The target is a bacterial ArsR family transcriptional regulator.

Target sequence: MVHHMENRGASLDTAFHALADPTRRAVIHRLMTGPKAVKELAEPFDMGLPAFLKHLRVLEDSGLIATGKSGRVRTCSIRPQRLLEVETWLSEQRALWRAGADRLAAYVENQMTEDDDA

Starting binder sequence: SHNLEQIAEYLIRGTELLEELLSLAEEYMKEHKDNPEVRRKLIEVYKKYKGKIYDKMDKIAAKEGDLMAQLEKFNRILEDMAEELREVVKNA

Structure prediction before any mutation:
Amino acid sequence: MVHHMENRGASLDTAFHALADPTRRAVIHRLMTGPKAVKELAEPFDMGLPAFLKHLRVLEDSGLIATGKSGRVRTCSIRPQRLLEVETWLSEQRALWRAGADRLAAYVENQMTEDDDA
Amino acid sequence: SHNLEQIAEYLIRGTELLEELLSLAEEYMKEHKDNPEVRRKLIEVYKKYKGKIYDKMDKIAAKEGDLMAQLEKFNRILEDMAEELREVVKNA
């Protein structure tokens, strides 16, 4: 089904999967304004910290965020290049639609011209 | 709320459907090259759907309305066209 994501490597597959969850999308949204401590990120979500950390692990494994430590503070930051890859892939798919529709139109309309000349 | 993975699946499906439509049009026009009535009916199906296809692509690019509903409707338009092309040949 998603063979074009395989052509861009397995990381696109995992990025799409990671973004398929509303909690993980909300985390990404909050990180758009800059890095945040993990405990700060977790506060608005009605779940335990272990459950929240599973979401972060999915996001980190997909390349959408990076985590780091300074002393005892664990922070998260967005990795914007992965999001740009997702956006680019989606844009490329819509360009493929236009090209496909244009090829169909070109073929059929050439057939119309041949029939009109008869 | 929409699911990004499902969006990707709809996008890929649309590309596949457009390639299928070209293949059907090529196959049926060649198969019936000496049958003006079948060729005319195939062209009529194309004319019926051309505007719908381009209009929907434009609306999706302009981000009009609910994205998932628009993607689903786009694919339905293409599926309906493929079905009508097949019906022309089946009834010929």
């Amino acid at each position: 089904m998603v063979h074009h994501m395989e052509n861009r490597g397995a990381s696109l597959d995992t990025a799409f999967h990671a973004l398929a969850d509303p909690t993980r999308r909300a985390v990404i949204h909050r990180l758009m304004t800059g890095p945040k401590a993990v405990k700060e990120l977790a506060e608005p979500f009605d779940m335990g910290l272990p459950a929240f950390l599973k979401h972060l692990r999915v996001l980190e494994d997909s390349g959408l965020i990076a985590t780091g430590k300074s002393g005892r503070v664990r922070t998260c930051s967005i990795r914007p290049q992965r999001l740009l890859e997702v956006e680019t892939w989606l844009s490329e798919q819509r360009a493929l639609w236009r090209a496909g529709a244009d090829r169909l139109a070109a073929y059929v309309e050439n057939q119309m011209t041949e029939d009109d000349d008869a | 709320s929409h699911n990004l993975e499902q969006i990707a699946e709809y996008l890929i499906r649309g590309t596949e459907l457009l390639e299928e439509l070209l293949s059907l049009a090529e196959e049926y026009m060649k198969e019936h090259k000496d049958n003006p009535e079948v060729r005319r009916k195939l062209i009529e199906v194309y004319k019926k759907y051309k505007g719908k296809i381009y209009d929907k692509m434009d609306k999706i690019a302009a981000k009009e309305g609910d994205l998932m509903a628009q993607l689903e409707k786009f694919n339905r338009i293409l599926e309906d066209m493929a079905e009508e092309l097949r019906e022309v040949v089946k009834n010929a």

All structures and shifts in binding described here are computed predictions, not measurements.

## Variant 1

The edits are L4F/E5V/F74Q. Binder L4 rests on target F16 and L19, E5 on target A20, and F74 on target W97. The modelled interaction is about unchanged, so the starting sequence remains the working design.

F4 keeps only target L19, while V5 takes over target F16. Q74 still meets target W97, which suggests that this contact does not strictly need an aromatic ring.

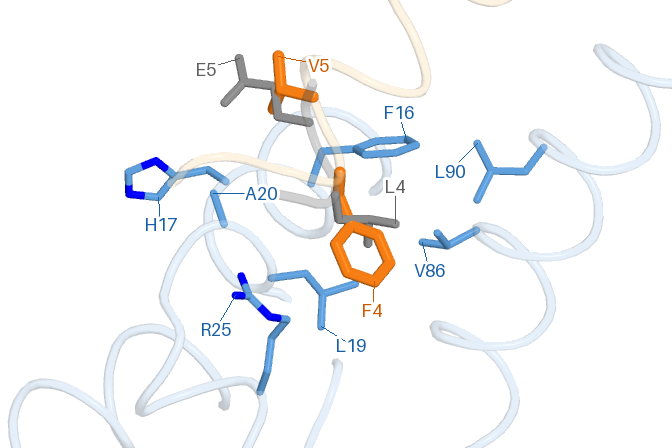
L4F/E5V near target F16, L19 and A20, with old side chains in gray, new ones in orange and target residues in blue. Dashes in these pictures mark polar contacts in a single prediction; the text goes by what most predictions agree on, which may be fewer bonds.

## Variant 2

I12E/A25M/M29S/R39Y alters helices 1 and 2. Binder I12 touches target W89, A25 and M29 share target Y107, and R39 makes a hydrogen bond to target Q111 and a salt bridge to target D115. By the model, the variant is about as likely to bind, and it is set aside.

E12 has no stable partner, S29 hydrogen-bonds to target Y107, and M25, S29 and Y39 gather around target M112. The added packing may offset the lost polar bonds.

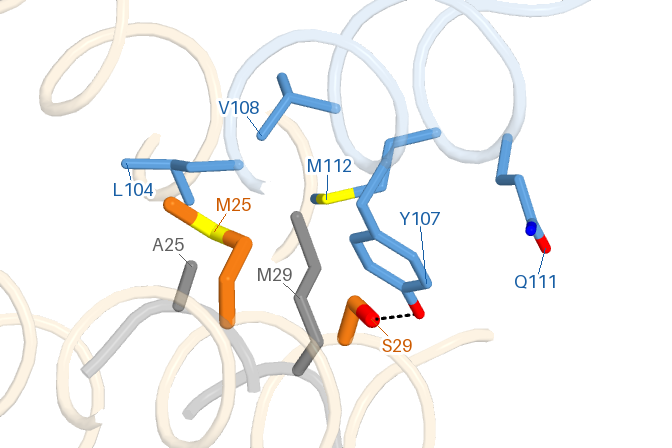
A25M/M29S beside target Y107, V108, Q111 and M112.

## Variant 3

L4M/L11H/M29F spans helix 1. Binder L4 lies against target F16 and L19, L11 against target Q93 and W97, and M29 against target Y107 and Q111. The modelled interaction gets stronger, and this becomes the working design.

M4 keeps the same partners, and F29 adds target V108. H11 extends to target W89, L90 and R94, hydrogen-bonding to the last, while binder T15 gains a hydrogen bond to target W97. Histidine's polar ring plausibly suits this mixed aromatic and polar patch, though the three edits share the credit.

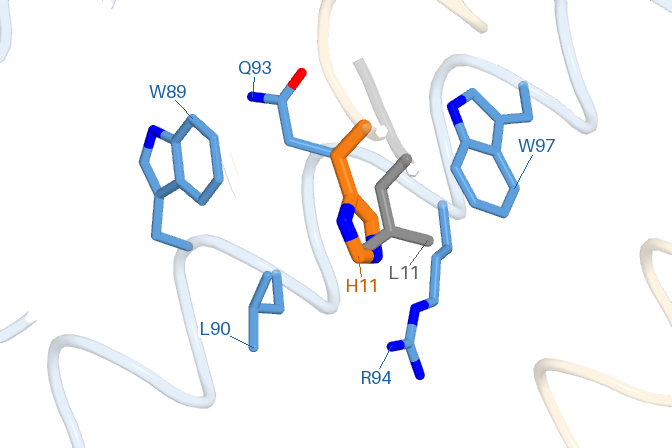
L11H among target W89, L90, Q93, R94 and W97.

## Variant 4

This variant carries H2L/E5S/H11L/Y46H. Binder H2 grazes target A20, E5 touches target H17, and H11 spans target W89 to W97. Y46, in helix 2, covers target A105, V108, E109 and M112. The model rates the result less likely to bind, so it is dropped.

L11 loses target L90 and R94, and binder T15 loses its bond to target W97. S5 has no lasting contact, and H46 no longer reaches target M112. The thinner network around position 11 is a likely contributor.

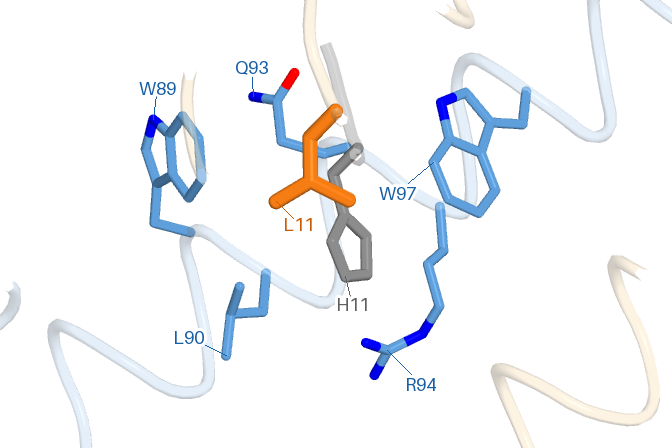
H11L with target W89, L90, Q93, R94 and W97.

## Variant 5

A8I/A25V/F29Q/Y54E changes binder A8, which faces target F16 and W89, and A25 and F29, both on target Y107. Binder Y54 lies on target R98 and A101 and hydrogen-bonds to target D102. The modelled interaction weakens, and the working design stands.

V25 adds target L104 and V108, but Q29 retains only target Y107, and E54 makes no stable contact. Losing two aromatic rings may outweigh the gain, and glutamate could be repelled by target D102.

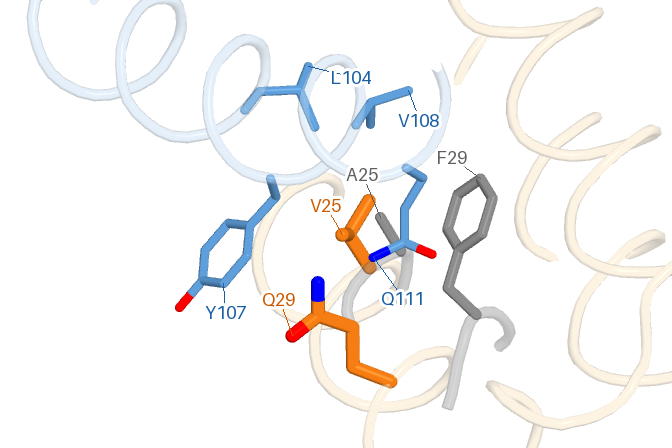
A25V/F29Q against target L104, Y107, V108 and Q111.

## Variant 6

In E26F/I53T/Y54F/F74Y, the residues replaced are E26 on target Y107, I53 at the edge of target A101, Y54 bonded to target A101 and D102, and F74 on target W97. This combination is far less likely to bind, by the model, and is discarded.

F26 and Y74 keep their partners, but T53 and F54 have no consistent ones, and binder H11 loses its hydrogen bond to target R94. The tyrosine hydroxyl may be what holds ring 54 against the target, although its share of the loss is unknown.

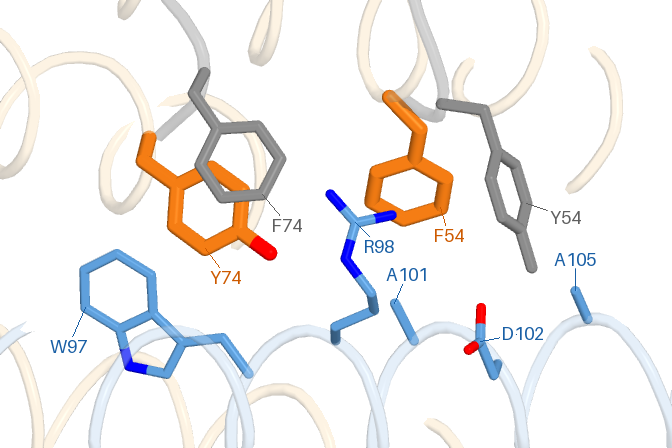
Y54F/F74Y near target W97, R98, A101 and D102.

## Variant 7

E5S/Y46H/Y54R replaces binder E5 on target H17, Y46 along target A105 to M112, and Y54 at target R98, A101 and D102. Predicted binding hardly moves, and the edits are not kept.

H46 preserves the hydrogen bond to target E109, R54 finds no regular partner, and binder M4 leaves target F16 and L19. New contacts from binder I7 to target F16 and binder M81 to target L104 may compensate. Losing Y54 is thus not always costly in the model.

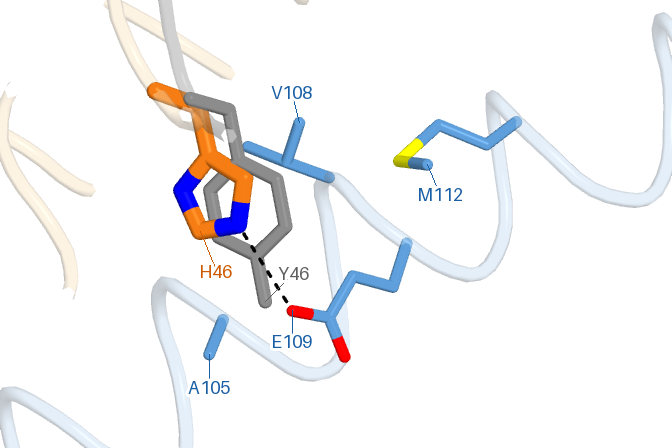
Y46H beside target A105, V108, E109 and M112.

## Variant 8

The edits are N3S/M4I/H11L/K47R. Binder N3 skims target A20, M4 sits on target F16 and L19, H11 bonds to target R94, and K47 touches target M112. The modelled interaction gets weaker, leaving the working design as it is.

S3 settles on target A20 and I4 keeps methionine's partners, while R47 only brushes target M112. As in variant 4, L11 lacks the bond to target R94 and binder T15 loses its bond to target W97. The repetition points toward position 11 without isolating it.

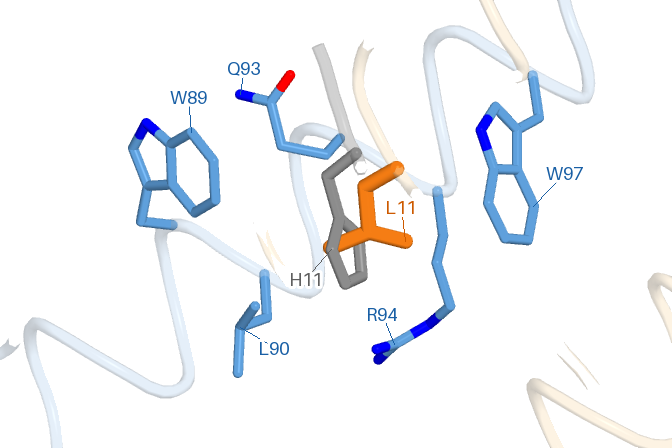
H11L facing target W89, L90, Q93, R94 and W97.

## Variant 9

M4L/A8L/L67M/F74D affects helices 1 and 3. Binder M4 and A8 share target F16, L67 lightly touches target R94, and F74 leans on target W97. By the model, binding becomes much less likely, and nothing is carried forward.

The binder cannot be placed reliably, so its new contacts are unknown. Crowding at position 8, or a charge beside the target's tryptophan, could be responsible.

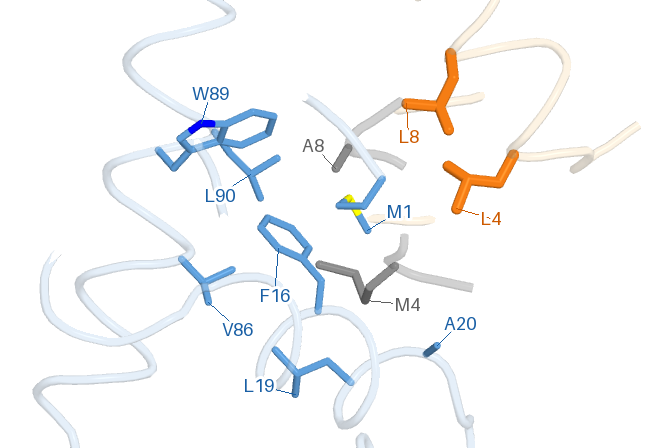
M4L/A8L near target F16, L19 and W89, with the variant laid onto the earlier design's pose.

## Variant 10

I12Q/L18V/E26V/Y46H replaces binder I12 on target V2 and W89, L18 on target W97 and A101, E26 on target Y107, and Y46 along target A105 to M112. The variant is more likely to bind, by the model, and becomes the working design.

Q12 touches target H3 and W89, V18 sits over target G100, V26 stays on target Y107, and H46 bonds to target E109. Binder I7 and L22 pick up target L90 and L104, respectively. Smaller side chains may let helix 1 settle differently. Y46H also appears in a weaker and an unchanged variant, so it may simply be tolerated.

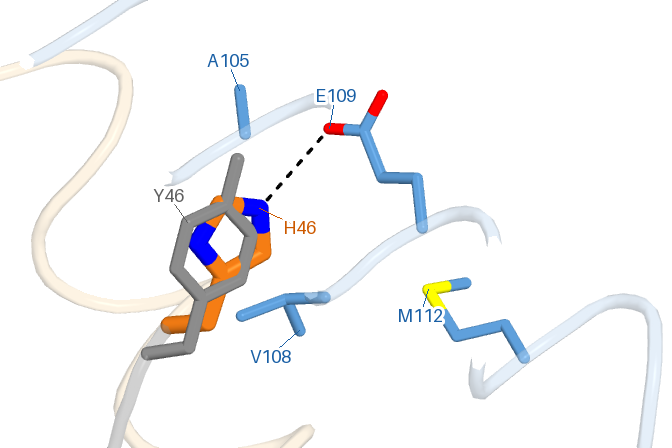
Y46H with target A105, V108, E109 and M112.

## Variant 11

Here the edits are M4L/E5S/Q6E/V26K. Binder M4 contacts target F16 and L19, and E5 now lies across target F16, H17 and A20, hydrogen-bonding to the histidine. Q6 has no stable partner, and V26 meets target Y107. A weaker modelled interaction results, and the variant is dropped.

L4 holds only target L19, S5 loses the hydrogen bond, and K26 remains on target Y107. Reduced coverage of target F16 is a plausible cause.

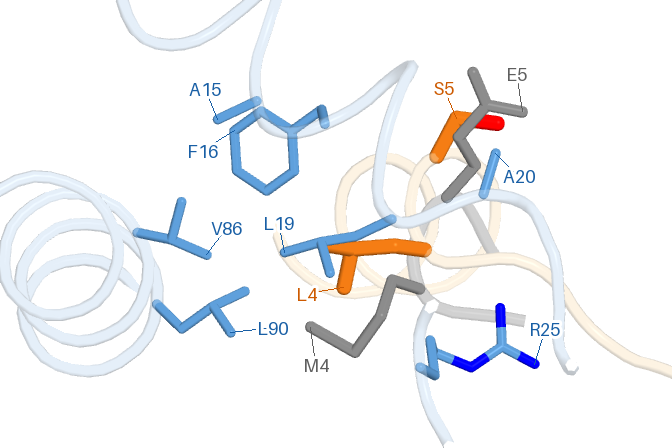
M4L/E5S near target F16, L19 and A20.

## Variant 12

I7V/E9K/E16D/K90R lies mostly outside the interface. Binder I7 touches target L90, E16 grazes target M1, and E9 and K90 have no regular partners. The modelled interaction strengthens, so all four edits enter the working design.

V7 keeps target L90, while K9, D16 and R90 make no lasting contact. Binder H11 regains target W89, but binder E5 loses its bond to target H17. These contacts do not explain the improvement.

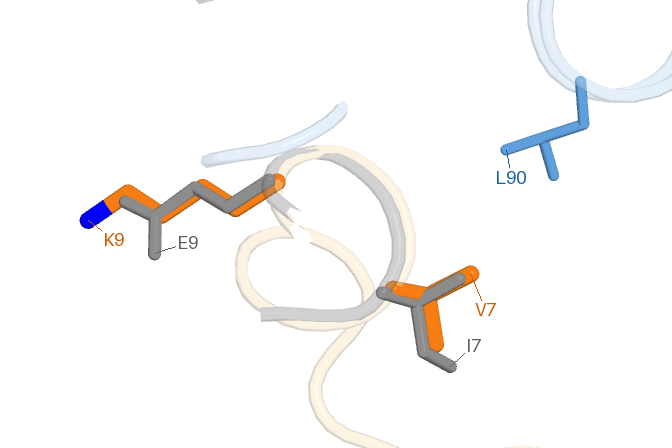
I7V/E9K shown with target L90.

## Variant 13

M4L/Q12I/V26K changes binder M4 on target F16 and L19, Q12, now on target M1, and V26 on target Y107. The model finds this variant far less likely to bind, and the working design is retained.

I12 takes up target W89 as binder H11 loses it, and K26 stays on target Y107. L4 again misses target F16, perhaps because branched leucine lacks methionine's flexible reach. However, V26K accompanies M4L in variant 11 too, so either could matter.

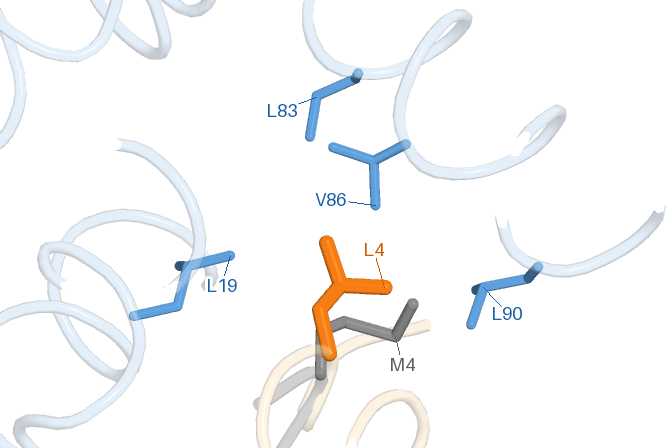
M4L near target L19, V86 and L90, with the old binder laid onto the new pose.

## Variant 14

This variant carries S1G/V26M/I53V/F74S. Binder S1 hydrogen-bonds to target R25, V26 rests on target Y107, I53 skims target A101, and F74 abuts target W97. The modelled interaction gets much weaker, and the edits are discarded.

G1 and V53 lose touch with the target, while M26 and S74 keep their partners. Binder H11 loses its hydrogen bonds to target R94 and W97. Serine may be too small to support the packing around that tryptophan, where the longer glutamine of variant 1 seems to suffice.

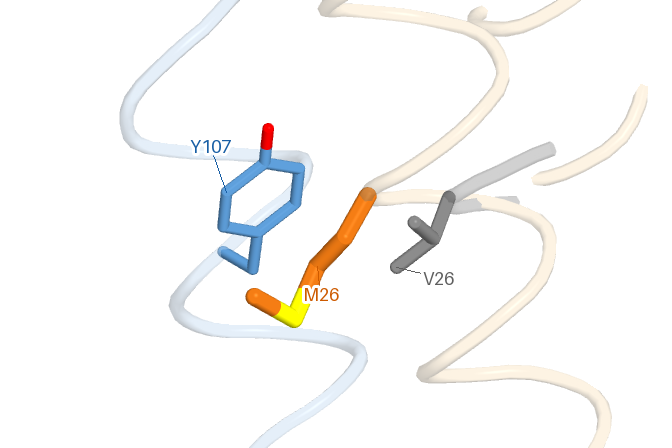
V26M next to target Y107.

## Variant 15

A8L/L22N/I43V/D58G replaces binder A8 on target F16 and W89, L22 on target R103 and L104, I43 on target M112, and D58, which forms a salt bridge with target R98. Binding is far less likely, by the model, so the working design stays.

L8 and V43 keep their partners, and N22 hydrogen-bonds to the target backbone at G100 and L104. G58 loses the salt bridge and may loosen helix 2. Every variant that enlarges A8 fares worse, hinting at limited room there, though other edits always come with it.

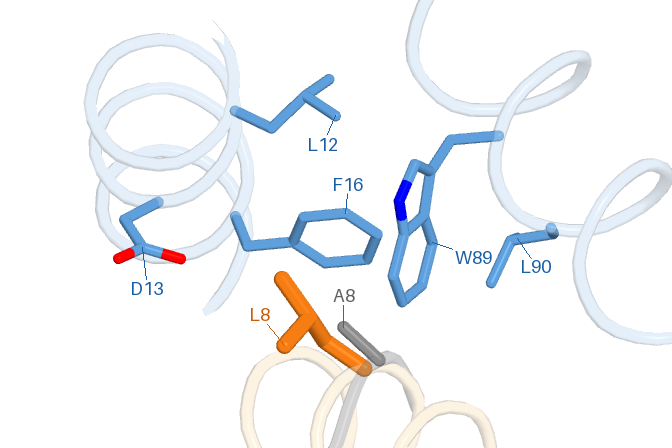
A8L beside target F16, W89 and L90.

## Variant 16

The edits are H2Y/N3Q/H11W/K47S. The backbone of binder H2 bonds to target R25, N3 touches target A20, H11 bonds to target R94 and W97, and K47 lies on target M112. The modelled interaction weakens sharply, and the variant is set aside.

W11 covers the same patch as histidine but without its hydrogen bonds. Y2 and Q3 only brush the target, and S47 loses contact. A larger ring apparently cannot make up for these losses.

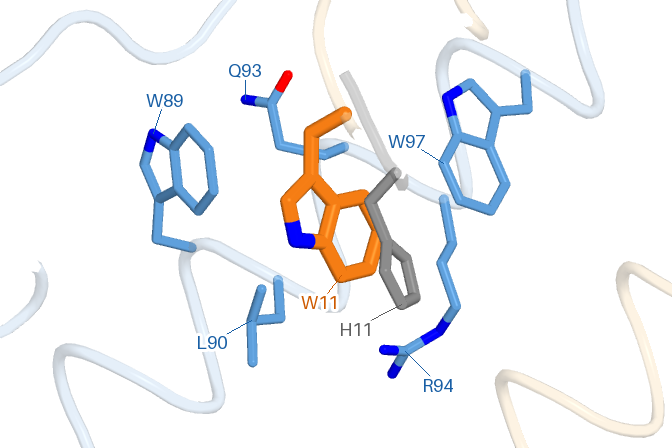
H11W among target W89, L90, Q93, R94 and W97.

## Variant 17

N3S/H11Y/V18L alters binder N3 on target A20, H11 between target W89 and W97, and V18 over target G100. By the model, the variant is much less likely to bind, and it is not adopted.

S3 keeps its partner, Y11 reproduces histidine's hydrogen bonds, and L18 returns to target W97 and A101. Binder H2, V7 and L22, however, lose target R25, L90 and L104, respectively. Extra bulk at positions 11 and 18 may shift helix 1, so the hydrogen bonds alone seem insufficient.

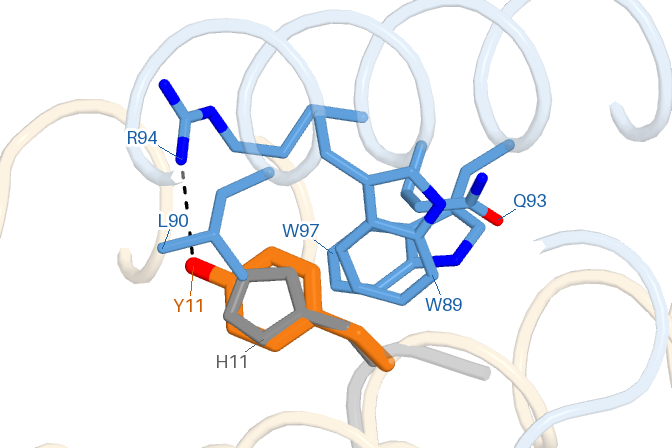
H11Y with target W89, L90, Q93, R94 and W97.

## The resulting design

The best design overall is variant 12, which combines L4M/L11H/M29F, I12Q/L18V/E26V/Y46H and I7V/E9K/E16D/K90R. By the model, it is far more likely to bind than the start, and its interface is predicted with confidence.

Final binder sequence: SHNMEQVAKYHQRGTDLVEELLSLAVEYFKEHKDNPEVRRKLIEVHKKYKGKIYDKMDKIAAKEGDLMAQLEKFNRILEDMAEELREVVRNA

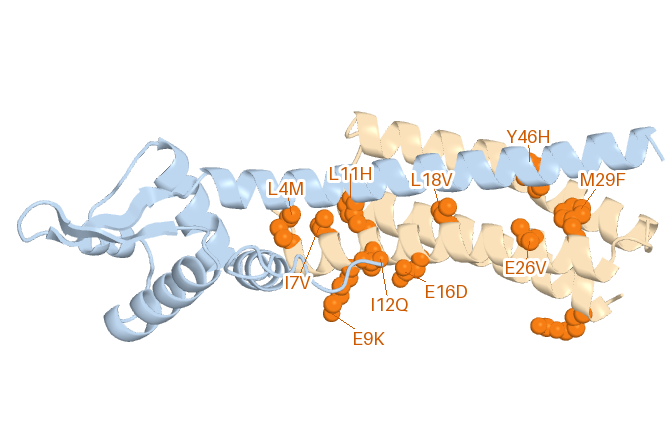
The whole final complex, with the target in pale blue, the binder in pale orange and side chains that differ from the start as orange spheres.

## What the target wants

The predictions favor a binder that follows the target helix from W89 to D115, surrounding target W97 with binder H11, T15, M57, I60, L71 and F74. Since no edit is tested alone, preferences at single positions are inferences.

In helix 1, they favor flexible M4 on target F16 and L19, small A8, and a compact, hydrogen-bonding histidine at 11. Nonpolar V18, L22, V26 and F29 continue along target G100 to Q111. Helix 2 supplies polar partners: binder R39 for target Q111 and D115, H46 and K50 for target E109, Y54 for target D102, and D58 for target R98.

Choices to avoid, because they accompany weaker predicted binding, are leucine in place of M4, larger residues at 8, leucine or bigger rings at 11, lysine at 26, and serine, aspartate or tyrosine at 74.